The most distinctive residue of this site is a methionine on one of the target's helices, surrounded in the starting design by side chains from both helices of a 78-residue minibinder. The target is a bacterial hydrolase, or possibly one domain of it. Every structure and outcome here comes from a computer model, so the effects are plausible predictions that no experiment has checked.

Target sequence: MPFTPIHMGPGIFIKALLQGSFSLMVFGWTQIVMDIQPLVVMITGEGHLHGFTHTYIGAVLIAVASALSGKYLSELGLRILGVTNDGPIKISWLVTFISAFIGSFSHVLLDSIMHGDLQPFYPFTEANEFLGIISVYALHKFCLYSGMLGAGIYFLVNRKLFT

Starting binder: QPAGYGGGHHPHAADDAEMRFMIGMTFFQLREMKKLLKFLIRRVRAELAAAADDPEESAKLRKHLAMLEEYQYEYAQM

In silico complex, binder last:
Amino acid sequence: MPFTPIHMGPGIFIKALLQGSFSLMVFGWTQIVMDIQPLVVMITGEGHLHGFTHTYIGAVLIAVASALSGKYLSELGLRILGVTNDGPIKISWLVTFISAFIGSFSHVLLDSIMHGDLQPFYPFTEANEFLGIISVYALHKFCLYSGMLGAGIYFLVNRKLFT
Amino acid sequence: QPAGYGGGHHPHAADDAEMRFMIGMTFFQLREMKKLLKFLIRRVRAELAAAADDPEESAKLRKHLAMLEEYQYEYAQM
Repeated sequence: MPFTPIHMGPGIFIKALLQGSFSLMVFGWTQIVMDIQPLVVMITGEGHLHGFTHTYIGAVLIAVASALSGKYLSELGLRILGVTNDGPIKISWLVTFISAFIGSFSHVLLDSIMHGDLQPFYPFTEANEFLGIISVYALHKFCLYSGMLGAGIYFLVNRKLFT
Repeated sequence: QPAGYGGGHHPHAADDAEMRFMIGMTFFQLREMKKLLKFLIRRVRAELAAAADDPEESAKLRKHLAMLEEYQYEYAQM
């Protein structure tokens, strides 16, 4: 299903570990771009929820598109949030592409575990070998707990810098 | 490359703003999706009622409604 919060859980955990070497905003933008087609299917009732954009080949293309757009959208977002020092914050292209690729690849992986209509390795195979390797319930808990753990560790470790 | 995110003197301020904003946007997105599902279910139910004498349209709308109701149940579990 489109736009579930589960995709953000692992991203929050990765952000807590990598901090300035990872852009959670680019990661999050990538989740939005991945789920535009499923959202249109949900609204119209017609089409495939998980088409080519939910293959690893499609995820490469989405990662490139979301990196090219997401760098500037994220930099604008930081400016709107008032994060300026001696000038606007710039996100390096390396961090941008890494975050987008982690974003699109993790999206395909998580959805492939949950949904039988994905073909993550199309056109090399139509099989979904990830389907059901863990239960949907366990996957949701993993995503929720990784996000809570990441946020908890991040703010506990950096509490002194804000207080 | 230019100095900035990923190597700048102030990485914690940007990282903190990003964490707070993206956590908030995640909850906002969930709330907005629940609202959208309520609206879509109401709309499709009205369309189904109006299509009572059209078996093909009724079948299509019942399939769409079933999908939306399944999603509503799944979102309620989050």

That methionine is Met42, and its binder neighbors include Met33, Leu37 and Leu68. Elsewhere, the binder's first helix runs past the target's Met8, Ile12, Lys15, Leu24 and Met25. Each mutant is made from the incumbent, the best design so far, and compared with it. All substitutions are in the binder.

## Mutant 1: L37E

L37E is predicted to be harmless. Leu37, in the first helix, rests against the target's Met42, and glutamate keeps that contact. Its methylene groups can probably stand in for part of the leucine, but with nothing gained, the starting design remains the incumbent.

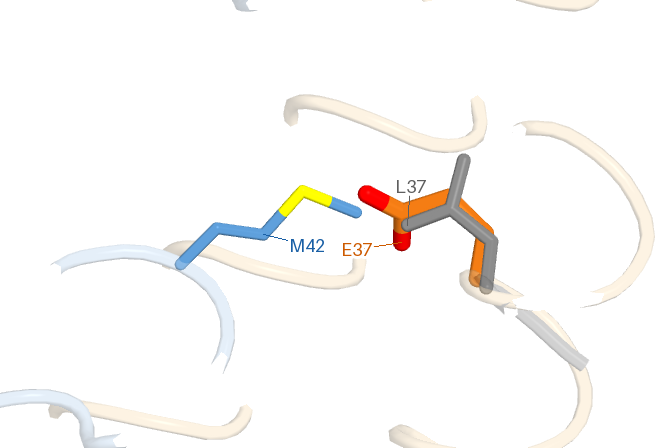
L37E beside the target's Met42, with the old side chain in gray, the new one in orange and target residues in blue. Only one of the repeated predictions is pictured each time, with dashes for its possible hydrogen bonds; the description keeps to bonds found in a majority of the models.

## Mutant 2: D15F/M67L

The calculation is indifferent to D15F/M67L. In the first helix, Asp15 forms a salt bridge with the target's Lys15 and a hydrogen bond to the backbone of Gly20. Phenylalanine can make neither, but lies against the same patch. In the second helix, position 67 trades the target's Met42 for Leu49. New nonpolar contact may offset the lost polar bonds, and the incumbent stays.

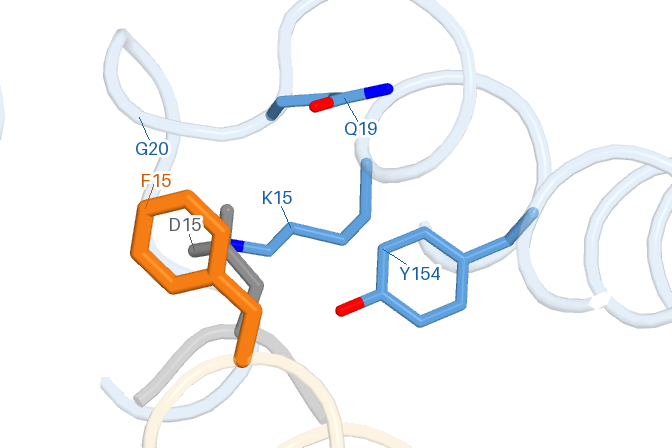
D15F with the target's Lys15, Gln19, Gly20 and Tyr154.

## Mutant 3: D15L/F21L

D15L/F21L also comes out neutral and is set aside. Leu15 gives up the salt bridge, stays near the target's Gln19 and Tyr154, and hydrogen-bonds to Tyr154 through its backbone. Further along the helix, the smaller Leu21 keeps the target's Leu81 but loses Met25. The charge at binder position 15 looks dispensable.

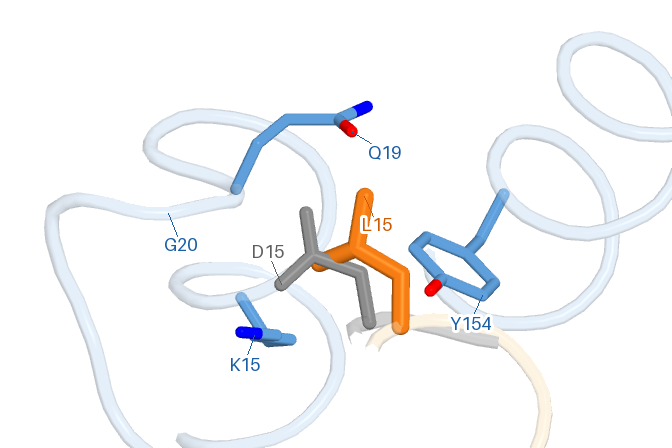
D15L with the target's Lys15, Gln19, Gly20 and Tyr154.

## Mutant 4: A14P/R20N

A14P/R20N is predicted to be harmless, without displacing the incumbent. Ala14 only grazes the target's Val83, whereas proline settles against it. Proline is often tolerated near the start of a helix, as here. Asn20 keeps the arginine's contact with the target's Phe155. The binder's Asp15 loses its salt bridge, again with no net penalty.

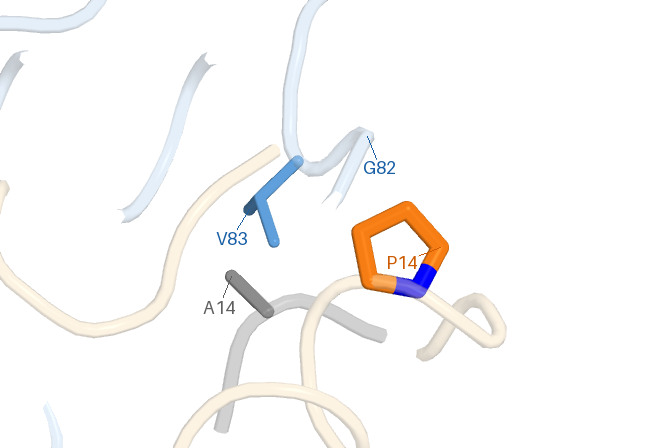
A14P near the target's Gly82 and Val83, with the old binder superimposed on the new pose.

## Mutant 5: M33F/L40R

The calculation neither favors nor disfavors M33F/L40R, so it is not kept. Both positions are in the first helix. Phe33 retains the methionine's nonpolar partners, the target's Phe3, Leu39 and Met42, and adds Pro2. Arg40 loses the leucine's contact with Met42 but stays against Ile43 and hydrogen-bonds to its backbone. This end of the interface seems to accept varied side chains.

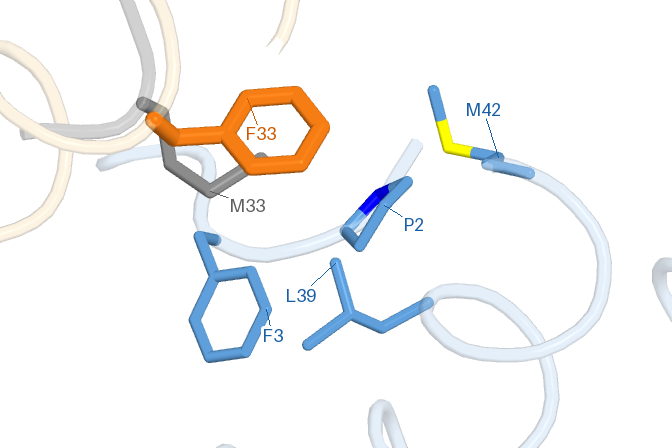
M33F among the target's Pro2, Phe3, Leu39 and Met42.

## Mutant 6: E18F/L36W

E18F/L36W is strongly disfavored by the calculation and is discarded. Glu18, in the first helix, forms a salt bridge with the target's Lys15 and hydrogen bonds to Ser23 and the backbone of Leu24 and Met25. A carboxylate suits this spot because it can accept bonds from backbone NH groups while pairing with a positive charge. Phenylalanine still touches Leu24 and Met25 but makes none of these bonds.

Trp36 extends the leucine's contact with the target's Met42 to Leu39 and Ile43. The pose shifts, and the binder's Phe21 leaves the target's Met25 and Leu81. The lost polar network is the likelier cause, although the tryptophan's bulk may contribute.

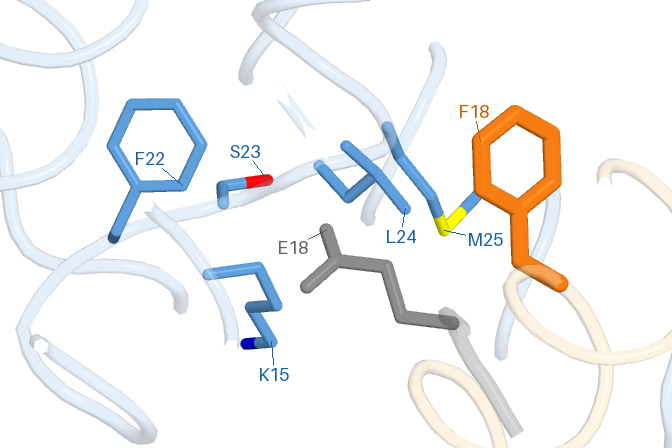
E18F with the target's Lys15, Phe22, Ser23, Leu24 and Met25.

## Mutant 7: F21W

F21W makes no appreciable difference to the prediction. Tryptophan lies against the target's Met25 and Leu81, just as phenylalanine does. The larger ring apparently fits but finds no new partner, and the incumbent keeps Phe21.

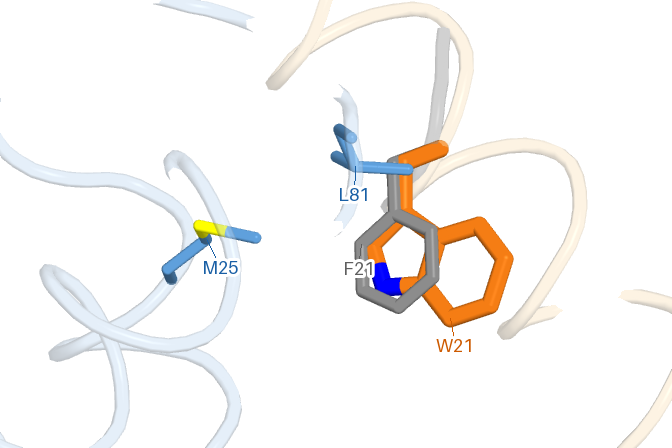
F21W against the target's Met25 and Leu81.

## Mutant 8: Y5I/A13W

The calculation rates Y5I/A13W level with the incumbent, which stays. Tyr5, in the binder's N-terminal loop, touches the target's Gly20, Ile89 and Ile91, while isoleucine keeps only Ile91. At the start of the first helix, Trp13 merely brushes the target's Val83 and Asp86, little more than alanine does. A large side chain probably adds little unless it can bury its surface.

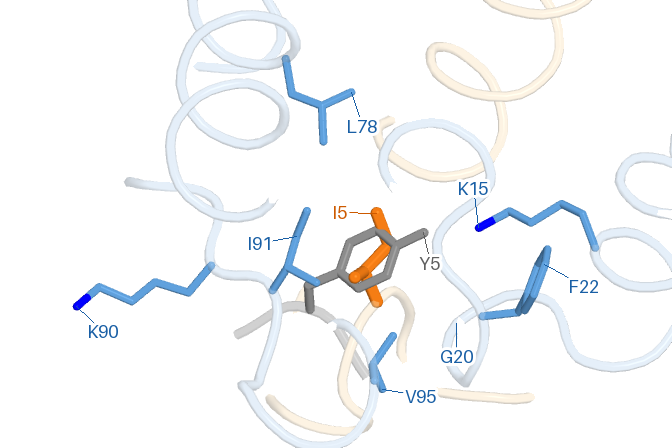
Y5I with nearby target residues, including Gly20, Phe22, Lys90 and Ile91.

## Mutant 9: E18T/M19N

E18T/M19N is predicted to be harmful and is dropped. Threonine is uncharged and shorter than Glu18, and of the whole network it keeps only a contact with the target's Met25. The neighboring Met19 lies against the target's Ile12, Lys15, Tyr154 and Phe155. Asparagine hydrogen-bonds to Tyr154 but leaves the rest, and the pose shifts.

Either substitution could be responsible. Still, mutant 6 also removes Glu18, which strengthens the inference that its polar bonds hold the helix in place.

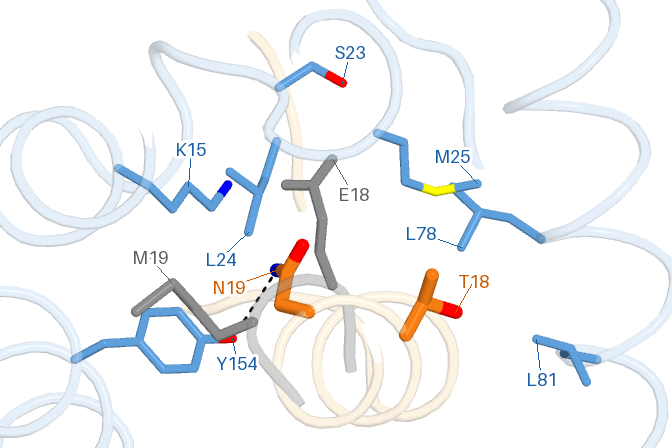
E18T/M19N with target residues including Lys15, Ser23, Leu24, Met25 and Tyr154.

## Mutant 10: M22Y

M22Y is favored by the calculation and becomes the incumbent. Met22, in the first helix, touches the target's Met8, Leu24 and Met25. Tyrosine gives up Met25 but reaches Ile12, Phe27 and Gly28, and hydrogen-bonds to the backbone of Met8. The broad ring probably fills this nonpolar pocket better than a slender methionine can. Because the substitution comes alone, the gain belongs to it, though ring and hydroxyl could each play a part.

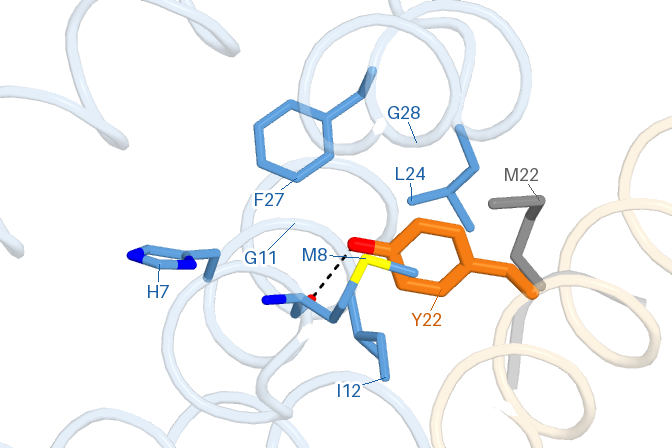
M22Y among target residues including Met8, Ile12, Leu24, Phe27 and Gly28.

## Mutant 11: H12W

H12W is predicted to be harmless but no improvement, so it is not adopted. His12, at the start of the first helix, hydrogen-bonds to the target's Asn158, whereas tryptophan only skims Arg159. The pose shifts, and the binder's Asp15 loses the target's Lys15 and Tyr154 while its Asp16 gains Phe155. These peripheral contacts seem readily exchanged.

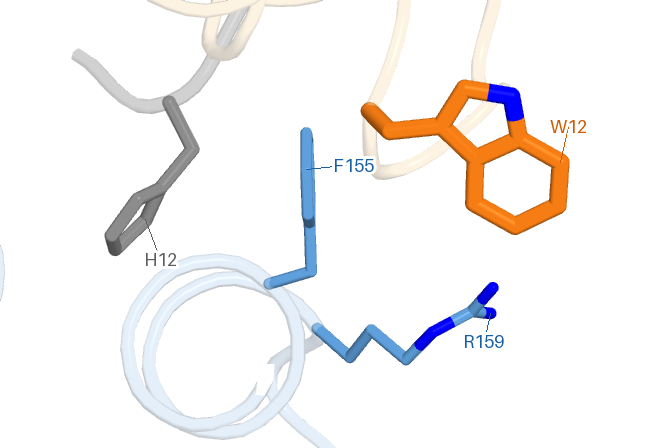
H12W near the target's Phe155 and Arg159, with the old binder superimposed on the new pose.

## Mutant 12: Y22F/Y71F

Y22F/Y71F leaves the prediction essentially unchanged. Phe22 loses the hydrogen bond to the target's Met8 but keeps all the pocket contacts. In the second helix, Phe71 touches the target's Met1, Met42 and Leu49, as tyrosine does. Unless the substitutions cancel, neither hydroxyl matters much, suggesting that the gain at position 22 comes mainly from the ring. The incumbent retains both tyrosines.

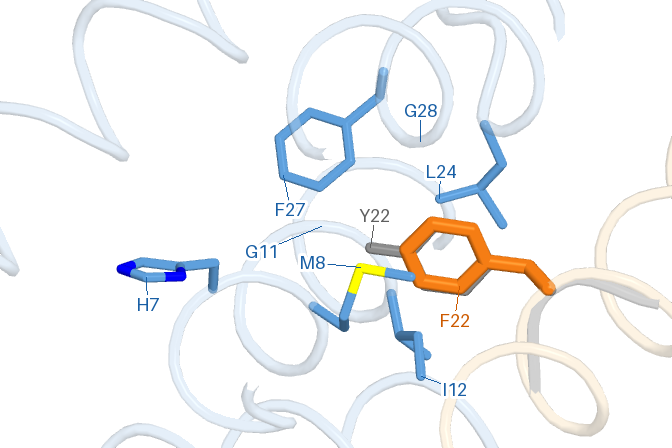
Y22F among target residues including Met8, Ile12, Leu24, Phe27 and Gly28.

## Mutant 13: Y5M/H10V

The calculation shows no preference over Y5M/H10V, and the incumbent stands. Both positions are in the N-terminal loop, where Tyr5 by now has no persistent contact with the target. Neither His10 nor the replacements have any, which may be why their chemistry matters so little.

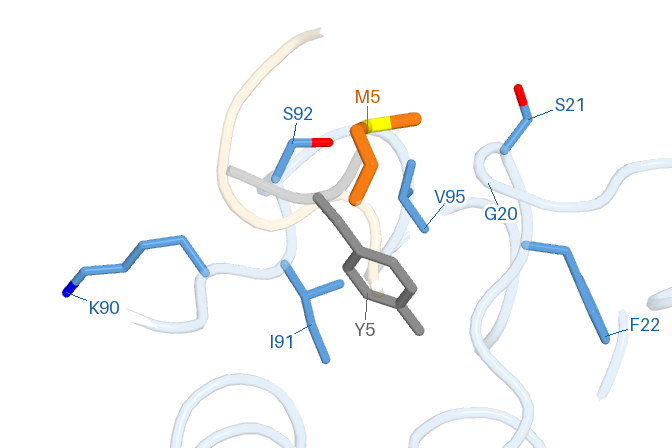
Y5M with nearby target residues, including Gly20, Phe22, Lys90 and Ile91.

## Mutant 14: P2A/Y71Q

P2A/Y71Q is predicted to be helpful and joins M22Y in a new incumbent. The binder's Pro2, in the N-terminal loop, rests on the target's Gly20, whereas alanine just brushes Lys90. Gln71 gives up the tyrosine's packing against the target's Met1, Met42 and Leu49, leaving only glancing contacts. Elsewhere, the binder's Tyr5 gains the target's Ser23 and Leu78, while its Glu18 loses Ser23.

The contacts do not readily explain the gain, since both substituted positions touch the target less. Neither substitution is tested alone, so the credit stays with the pair.

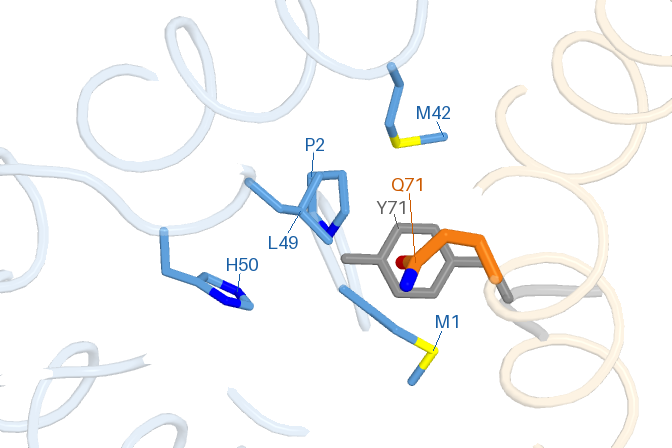
Y71Q near the target's Met1, Pro2, Met42, Leu49 and His50.

## Mutant 15: A14Y

A14Y is neutral in the calculation and is not carried forward. Where alanine scarcely reaches the target's Val83, tyrosine lies against Leu78, Gly82 and Ile89. Meanwhile, the binder's Tyr5 loses the target's Ser23, Leu78 and Ile91, so one tyrosine may simply be taking over from the other.

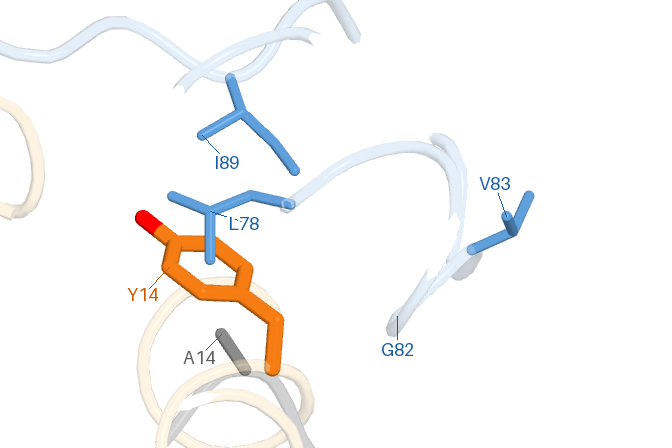
A14Y with the target's Leu78, Gly82, Val83 and Ile89.

## Mutant 16: P11H

P11H is predicted to be harmless, and the incumbent is unchanged. Neither proline nor histidine at this loop position makes lasting contact with the target. The binder's Tyr5 loses the same partners as in mutant 15, this time with no evident replacement, so those contacts are probably worth little.

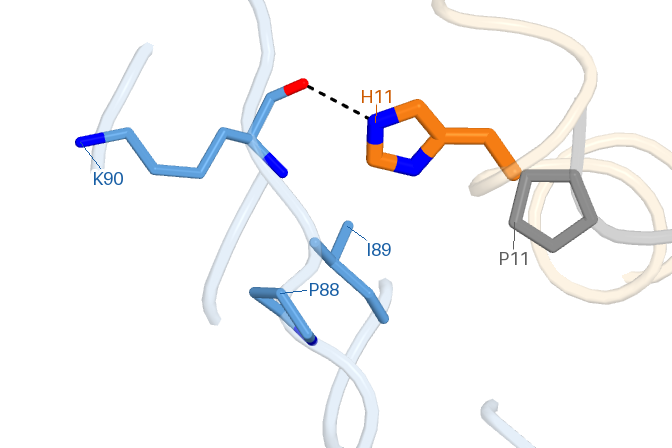
P11H near the target's Pro88, Ile89 and Lys90, with the old binder superimposed on the new pose.

## Mutant 17: D15L

On its own, D15L is neither favored nor disfavored, and it is not kept. The incumbent's Asp15 already lacks its salt bridge. Leucine preserves the hydrogen bond from its backbone to the target's Tyr154, which needs no particular side chain, and moves its packing from Tyr154 to Asn158. This agrees with the tolerance seen in mutants 2 and 3.

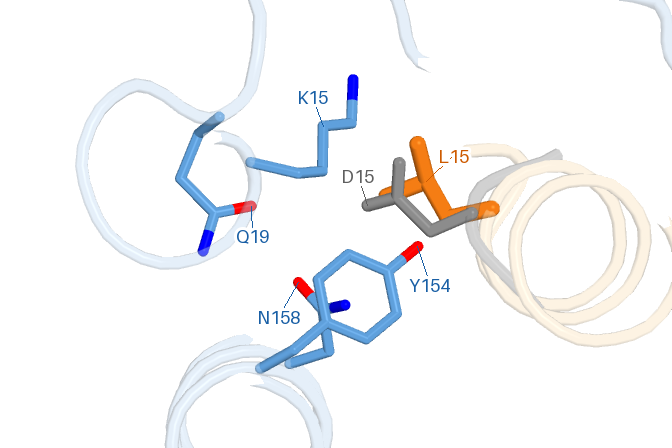
D15L with the target's Lys15, Gln19, Tyr154 and Asn158.

## What the target wants from a binder

The best design overall is mutant 14, which carries P2A/M22Y/Y71Q. The calculation favors it over the start and models its interface with confidence.

Final binder: QAAGYGGGHHPHAADDAEMRFYIGMTFFQLREMKKLLKFLIRRVRAELAAAADDPEESAKLRKHLAMLEEQQYEYAQM

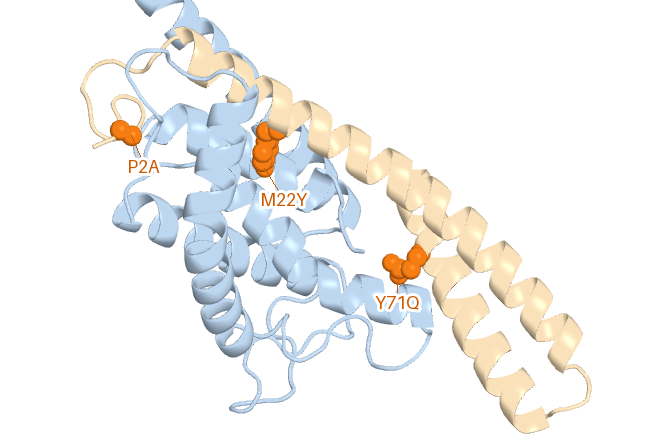
The whole final complex, with the target in pale blue, the binder in pale orange and the side chains that differ from the start as orange spheres.

The predictions most clearly favor an aromatic ring at binder position 22, in the pocket lined by the target's Met8, Ile12, Leu24 and Phe27. Tyrosine and phenylalanine both appear to serve. They also favor keeping Glu18, paired with the target's Lys15 and the backbone of Leu24 and Met25, and a nonpolar Met19 against Ile12 and Tyr154. The evidence for these two comes only from double mutants.

Around the target's Met42, the modelled interface uses largely nonpolar side chains such as the binder's Met33, Met67 and Leu68, with some latitude at 33, 37, 40 and 67. The binder's His64 bonds to the target's backbone and its Lys60 pairs with Glu46, though neither is tested. Position 21 accepts nonpolar side chains of several sizes, position 15 needs no charge, and Gln71 is favored in combination with Ala2.

The predictions give no reward for extra bulk at binder positions 12 to 14. Above all, they argue against giving up the carboxylate at 18, at least in combination with a tryptophan at 36 or a short polar side chain at 19.